Fitting a minibinder to a DUF86 domain-containing protein

How can a small protein cover a greasy surface while also satisfying the charges around it? This site on a DUF86 domain-containing protein from a Chloroflexota bacterium mixes leucine, methionine and valine with acidic side chains, which are costly to bury without a partner.

Target sequence: MTRKRVYTDYLQDIAHYAEKAEQFVAGLDFEHFAANEEKTLAVTHALQIIGEAASHLPASLKQRYPDVSWVDIVGMRNLIVHGYYLVDLEVVWKTVQIDLPPLREVVAKMQRDLEQSDTDA

Starting binder, 64 residues: PPGRSLVFMRFAAEALERAQERGPEAIERFVPLYREARELIRSGPDASFRRALRLFERFREALQ

Structure prediction before any mutation:
């Protein structure tokens, strides 16, 4: 599947769950985040979905947006799925704080670029 | 550029994948190595972070 419209759903998932993960930690410090199992499970699940959706994007598309380290985002999902018992909450917290905001900006641009390409056709 | 935590997770995932391809004994060796690398990333300086990544790389290479 190589048409731009087919990947719109994956981009929507990345955008949605990145926003959700940031919302789940909003207003908390790390101690309060780590003490709230509902939020730690929800954030970890959101990161898994983000990485899963990113793994379905074609390499040719990802190469056009090199400001995102797509290999690291997909690798994150692989650790969560296959080694969840090893995942450290401080690592999760920092990933949400540092890596999700710039990812959201790039994904928003990707969504706009695909919409513009469709309307120009 | 990606944050250290995100890069750490990728390198850990690649080492774990190699251990899983080799079987349970390799996975058992991976766990204490992961804990050592995690302590290095907590210590803060760039040198400790790079050492953590090299631990994962060396582990992967040893298992080829």

Initially, the binder's first helix lays Leu6, Met9 and Ala13 along a target surface that includes Ile73, Met76 and Leu79. Its second helix meets the target loop containing Leu86 and Asp88. All structures and effects on binding here are computed predictions, not laboratory measurements. Each variant is built on the running best and compared with it.

1. What happens when the binder receives R10K+A12G+R38M? Prediction: binding is much weaker, and no reliable complex emerges. In the starting design, Arg10 forms a salt bridge with target Asp72, Ala12 touches target Leu79, and Arg38 lies against target Asp88. Lysine keeps its charge, but glycine can loosen a helix and methionine offers an acid no charged partner. Any of these changes may contribute.

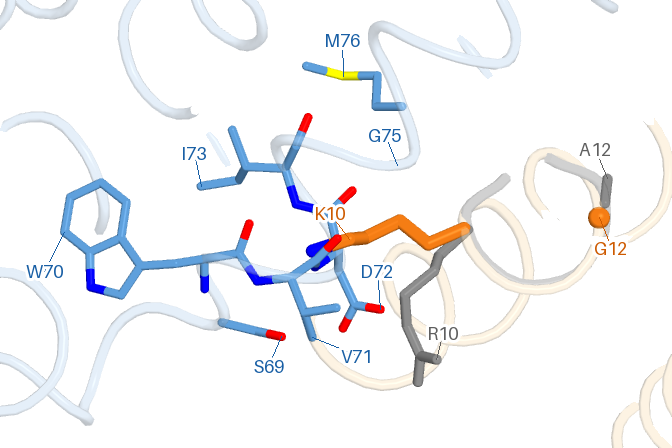
R10K+A12G overlaid on the earlier pose near target Val71, Asp72 and Gly75, with old side chains gray, new ones orange and target residues blue. Dashes in these pictures mark polar contacts in a single prediction; the text follows the consensus of the predictions, so the two can differ.

2. How does the first helix respond to S5F+L6F+F8H? Prediction: the combination is about neutral and is not kept. Phe5 trades serine's contact with target Val91 for Lys94, Thr95, Ile98 and Asp99. Phe6 retains leucine's neighbors and adds target Thr95 and Leu100, while His8 sits more closely against target Val91. Elsewhere, binder Pro2 leaves target Ser69, and binder Leu16 shifts from target His82 to Leu86. The rings apparently fit, without a net gain.

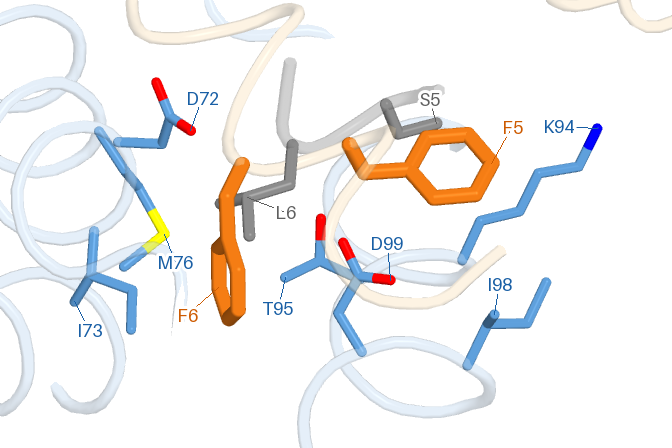
L6F+S5F among target Ile73, Met76, Lys94, Thr95 and Ile98.

3. What about L6Y+R42N, one substitution in each helix? Prediction: the pair is strongly deleterious, leaving the binder's placement uncertain. Tyrosine brings a hydroxyl to where Leu6 meets target Ile73 and Met76, and asparagine cannot reproduce the salt bridges from Arg42 to target Asp88 and Glu90. Burying a polar group and losing a charge are both plausible costs.

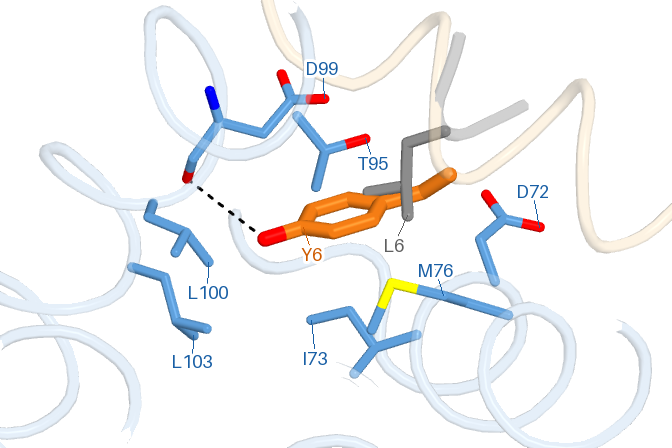
L6Y near target Ile73, Met76, Asp99 and Leu100.

4. Where does S5F+Y34D lead? Prediction: the modelled interface deteriorates sharply, with no dependable pose. Binder Tyr34 normally rests on target Leu86 and hydrogen-bonds to its backbone. Aspartate is short, charged and a poor companion for leucine. Since S5F was tolerated in variant 2, suspicion falls mainly on Y34D.

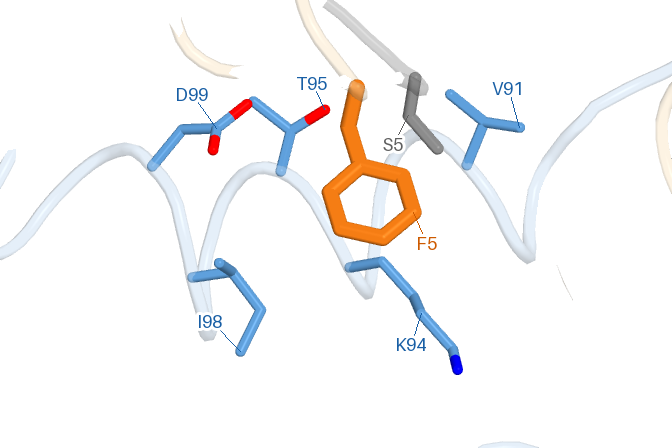
S5F beside target Val91, Lys94, Thr95 and Ile98.

5. Does it matter if aliphatic side chains change shape, as in L6V+L16I+I27V? Prediction: the calculation heavily disfavors this set and cannot settle on a complex. Valine has less reach than binder Leu6 toward target Ile73 and Met76. Isoleucine moves the branch point of binder Leu16, which lies against target His82, and binder Ile27 only grazes target Tyr85 to begin with. Shape may matter even when polarity stays similar.

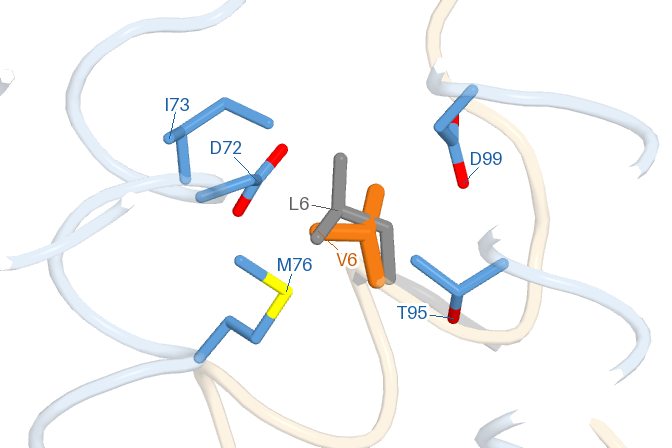
L6V facing target Asp72, Ile73 and Met76.

6. What follows from P2E+Y34W+R38V? Prediction: binding is far weaker, and the docking is unresolved. Glutamate replaces the proline beside target Ser69, and valine removes a positive charge near target Asp88. Tryptophan remains aromatic but lacks the hydroxyl tyrosine can offer the backbone of target Leu86. Their separate effects cannot be distinguished.

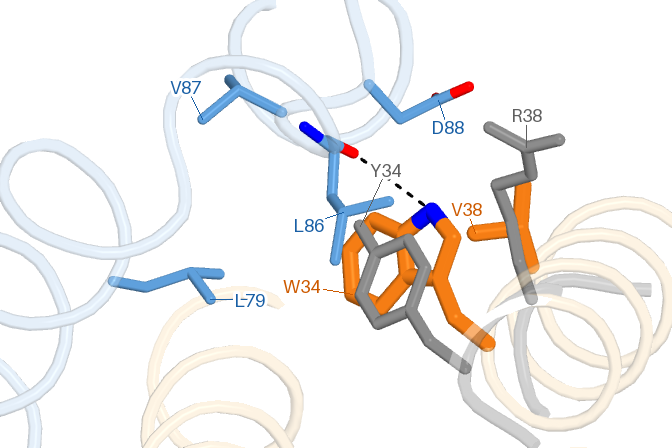
Y34W+R38V near target Leu79, Leu86, Val87 and Asp88.

7. How do three new rings fare in S5F+M9Y+A13Y? Prediction: they are strongly deleterious together, and no convincing arrangement appears. Flexible binder Met9 fits among target Met76, Leu79, Val91 and Thr95, while little Ala13 faces target Gly75, Asn78 and Leu79. Tyrosines in these close quarters could push the helix away.

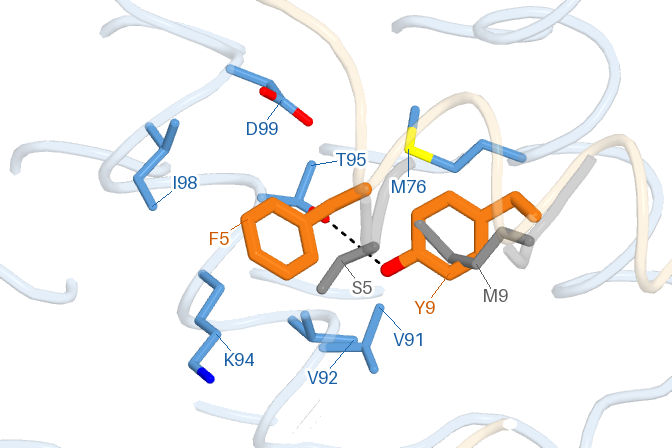
M9Y+S5F around target Met76, Val91 and Thr95.

8. What is the effect of L6K+F8Y? Prediction: the modelled interface is much poorer, with no trustworthy pose. Binder Phe8 only brushes target Val91, so position 6 seems the likelier cause. Although target Asp72 and Asp99 are nearby, lysine puts a charge where leucine covers the nonpolar Ile73 and Met76.

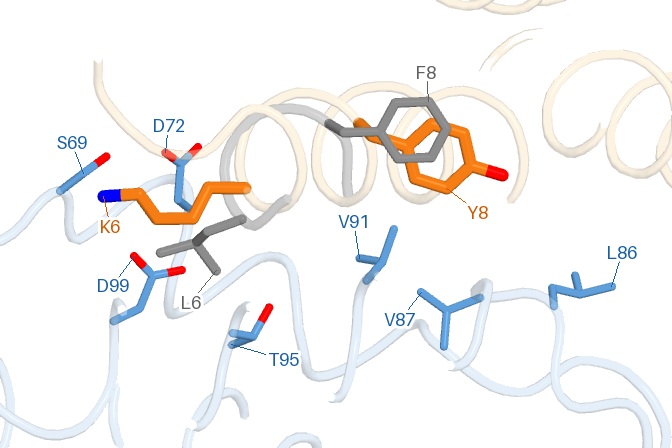
L6K+F8Y near target Asp72, Val91 and Asp99.

9. How does the binder take P2N+Y34V+R42Y? Prediction: binding is weaker, though a complex still forms. Asn2 gives up proline's contact with target Ser69 and just reaches Asp99. Val34 loses the hydrogen bond and most of the contact with target Leu86. Tyr42 leans on target Glu90, Val91 and Lys94 in place of arginine's salt bridges. Binder Arg38 now pairs with target Asp88, apparently without making up the difference.

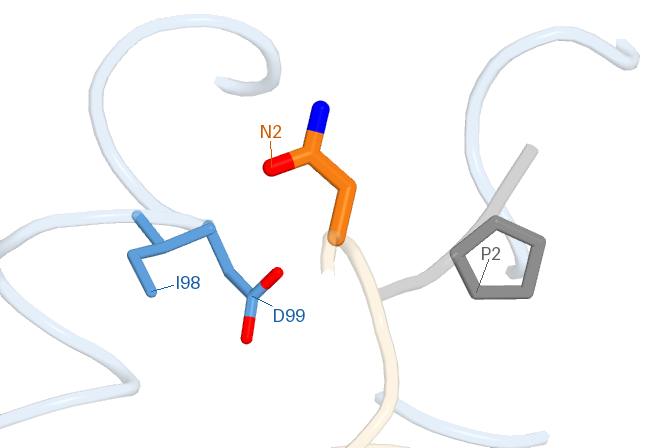
P2N near target Ile98 and Asp99, with the old binder overlaid on the new pose.

10. What does A13L+Y34H do? Prediction: it is strongly disfavored, and the binder finds no clear seat. Leucine may crowd the space alanine occupies against target Gly75 and Leu79. Histidine is shorter and more polar than tyrosine, so it may neither cover target Leu86 nor reach its backbone.

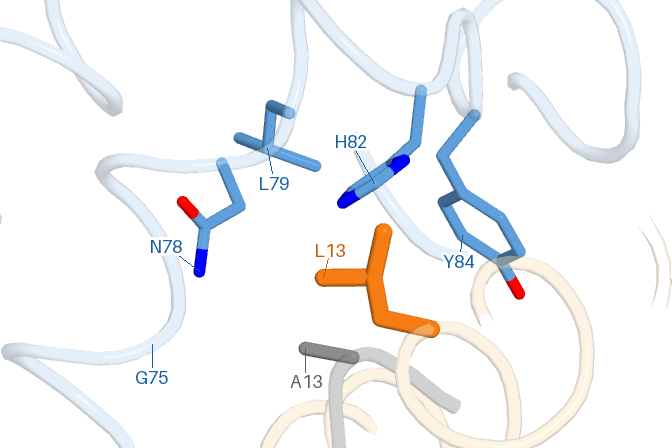
A13L beside target Gly75, Asn78 and Leu79.

11. And V7L+A12V+L16Q, all in the first helix? Prediction: binding weakens greatly, and the complex is poorly defined. Binder Val7 has only a glancing contact with target Asp72. More plausibly, the trouble lies in a branched valine where Ala12 meets target Leu79, or a polar glutamine where Leu16 meets target His82.

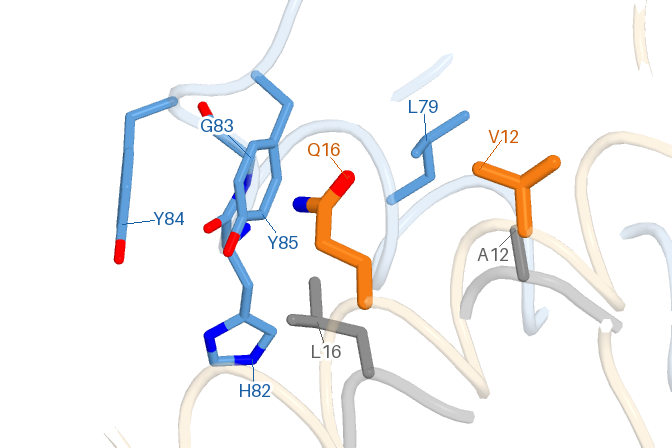
L16Q+A12V near target Leu79, His82 and Tyr85.

12. What comes of V7R+I41F? Prediction: binding is much stronger, and this variant becomes the running best. Arg7 makes a salt bridge with target Asp72, which valine hardly reached. Phe41 settles against target Val91 and Lys94, where isoleucine had no consistent contact. Binder Pro2 also moves from target Ser69 to Ile98, and binder Ser5 and Leu6 meet target Thr95. Charge pairing and added nonpolar burial could both help; neither is tested alone.

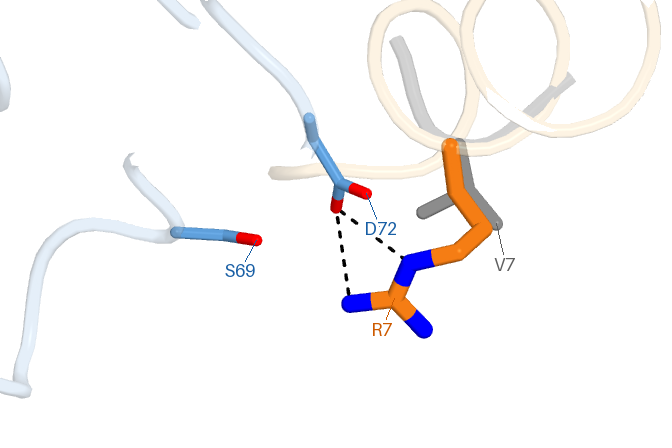
V7R beside target Ser69 and Asp72.

13. How does this design handle L6Q+R10I? Prediction: the modelled interface deteriorates badly, and its geometry becomes uncertain. Glutamine brings an amide to target Ile73 and Met76, while isoleucine cannot maintain the salt bridge from binder Arg10 to target Asp72. Each substitution seems mismatched to its surroundings, and the retained Arg7 does not rescue them.

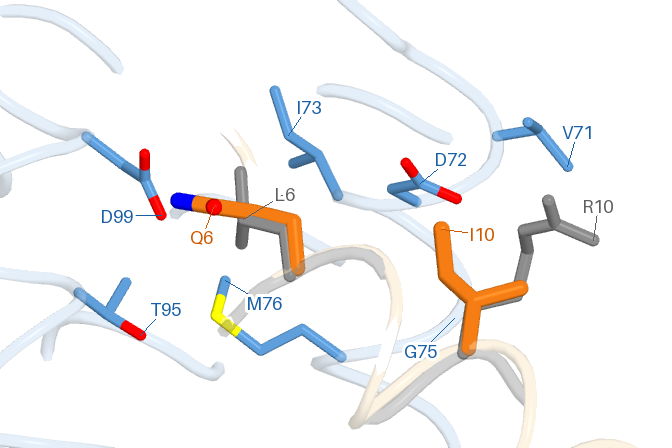
L6Q+R10I overlaid on the earlier pose near target Asp72, Ile73 and Met76.

14. What changes with Q20R+I27E+E28R, around the turn between the helices? Prediction: the set is beneficial and is carried forward. Arg20 preserves glutamine's hydrogen bond to the backbone of target His82. Glu27 hydrogen-bonds to target Tyr85, which isoleucine only skimmed, and position 28 has no lasting target contact before or after. The new bond is a plausible explanation, though not an isolated one.

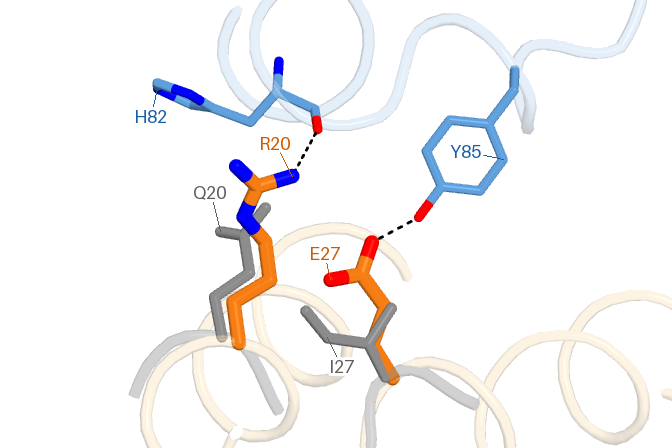
Q20R+I27E beside target His82 and Tyr85.

15. How does F30L+P32R+R38V play out in the second helix? Prediction: the modelled interface improves, giving a new running best. Leu30 makes less contact with target Leu86 than phenylalanine did, Arg32 stays off the interface, and Val38 lies against target Asp88 as arginine did. These contacts do not explain the gain. Removing proline may steady the helix, and binder Ser5 now hydrogen-bonds to target Thr95 and Asp99. R38V also appeared in variant 6, so its companions evidently matter.

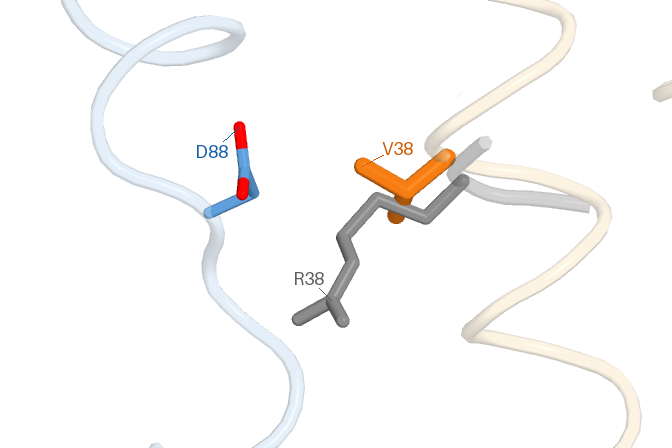
R38V next to target Asp88.

16. What results from S5L+L16F+R42K? Prediction: binding is far weaker, without a credible pose. Leucine cannot make the side-chain hydrogen bonds of Ser5 to target Thr95 and Asp99. Phenylalanine adds bulk where Leu16 meets target His82 and Leu86, and lysine may span target Asp88 and Glu90 less well than arginine.

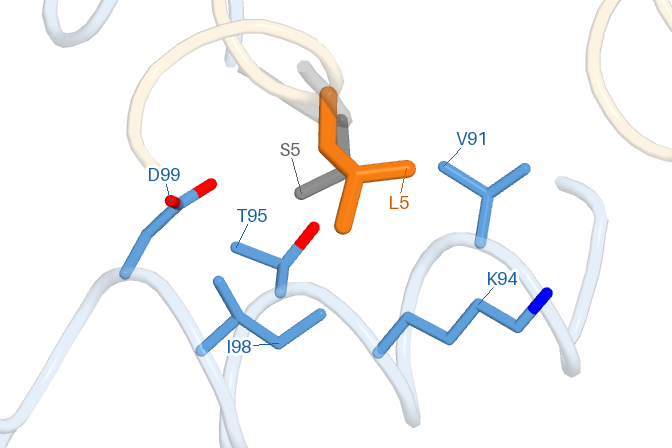
S5L among target Val91, Thr95 and Asp99.

17. What should we expect of S5R+R7A+F41L? Prediction: the calculation strongly disfavors it, although the binder still docks. Arg5 lies against target Val91 and Lys94 without serine's hydrogen bonds. Ala7 loses the salt bridge to target Asp72, Leu41 scarcely reaches target Val91, and binder Leu6 slips off target Ile73 and Thr95. This fits the idea that the contacts gained in variant 12 matter, though S5R clouds the comparison.

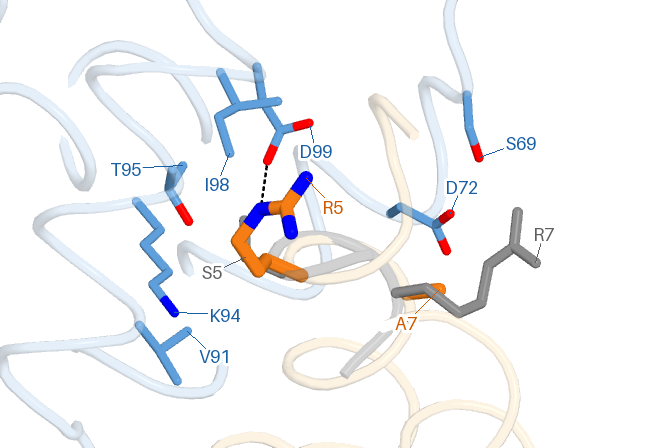
S5R+R7A near target Asp72, Val91, Lys94 and Asp99.

18. How does P2D+A13P+R20E fare? Prediction: it is strongly deleterious, and no well-defined complex remains. Aspartate replaces the proline resting on target Ile98, close to the acidic Asp99. Proline at position 13 probably distorts the helix over target Asn78 and Leu79, and glutamate cannot donate a hydrogen bond to the backbone of target His82 as arginine can.

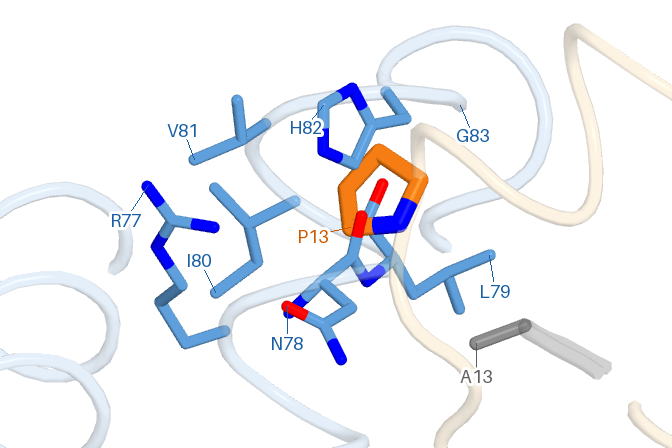
A13P overlaid on the earlier pose near target Asn78, Leu79 and His82.

The overall best is variant 15, which carries V7R+Q20R+I27E+E28R+F30L+P32R+R38V+I41F. Its interface is modelled with confidence, and its predicted binding is much stronger than that of the starting design.

Final sequence: PPGRSLRFMRFAAEALERARERGPEAERRLVRLYREAVELFRSGPDASFRRALRLFERFREALQ

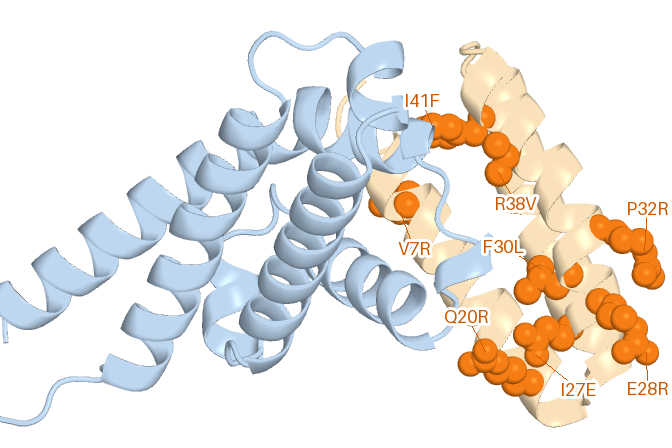
The final complex, with the target pale blue, the binder pale orange and side chains that differ from the start as orange spheres.

What, then, does this target want? Since substitutions always came in groups, single-position preferences are inferences. The predictions favor a nonpolar center: binder Leu6 (phenylalanine is tolerated) and Met9 over target Ile73, Met76 and Leu79, small alanines at 12 and 13, and Leu16 against target His82 and Leu86. From the second helix, they favor Tyr34 on target Leu86 and Phe41 on target Val91 and Lys94.

Around that center, they favor binder Arg7 and Arg10 for target Asp72, and Arg42 for target Asp88 and Glu90. Hydrogen bonds complete the rim, from binder Ser5 to target Thr95 and Asp99, Arg20 to the target His82 backbone, and Glu27 to target Tyr85. Position 38 need not be charged. The calculations disfavor combinations that put polar or shorter side chains at 6, add bulk or proline at 13, replace Ala12, Leu16 or Tyr34, or remove the arginines that form salt bridges.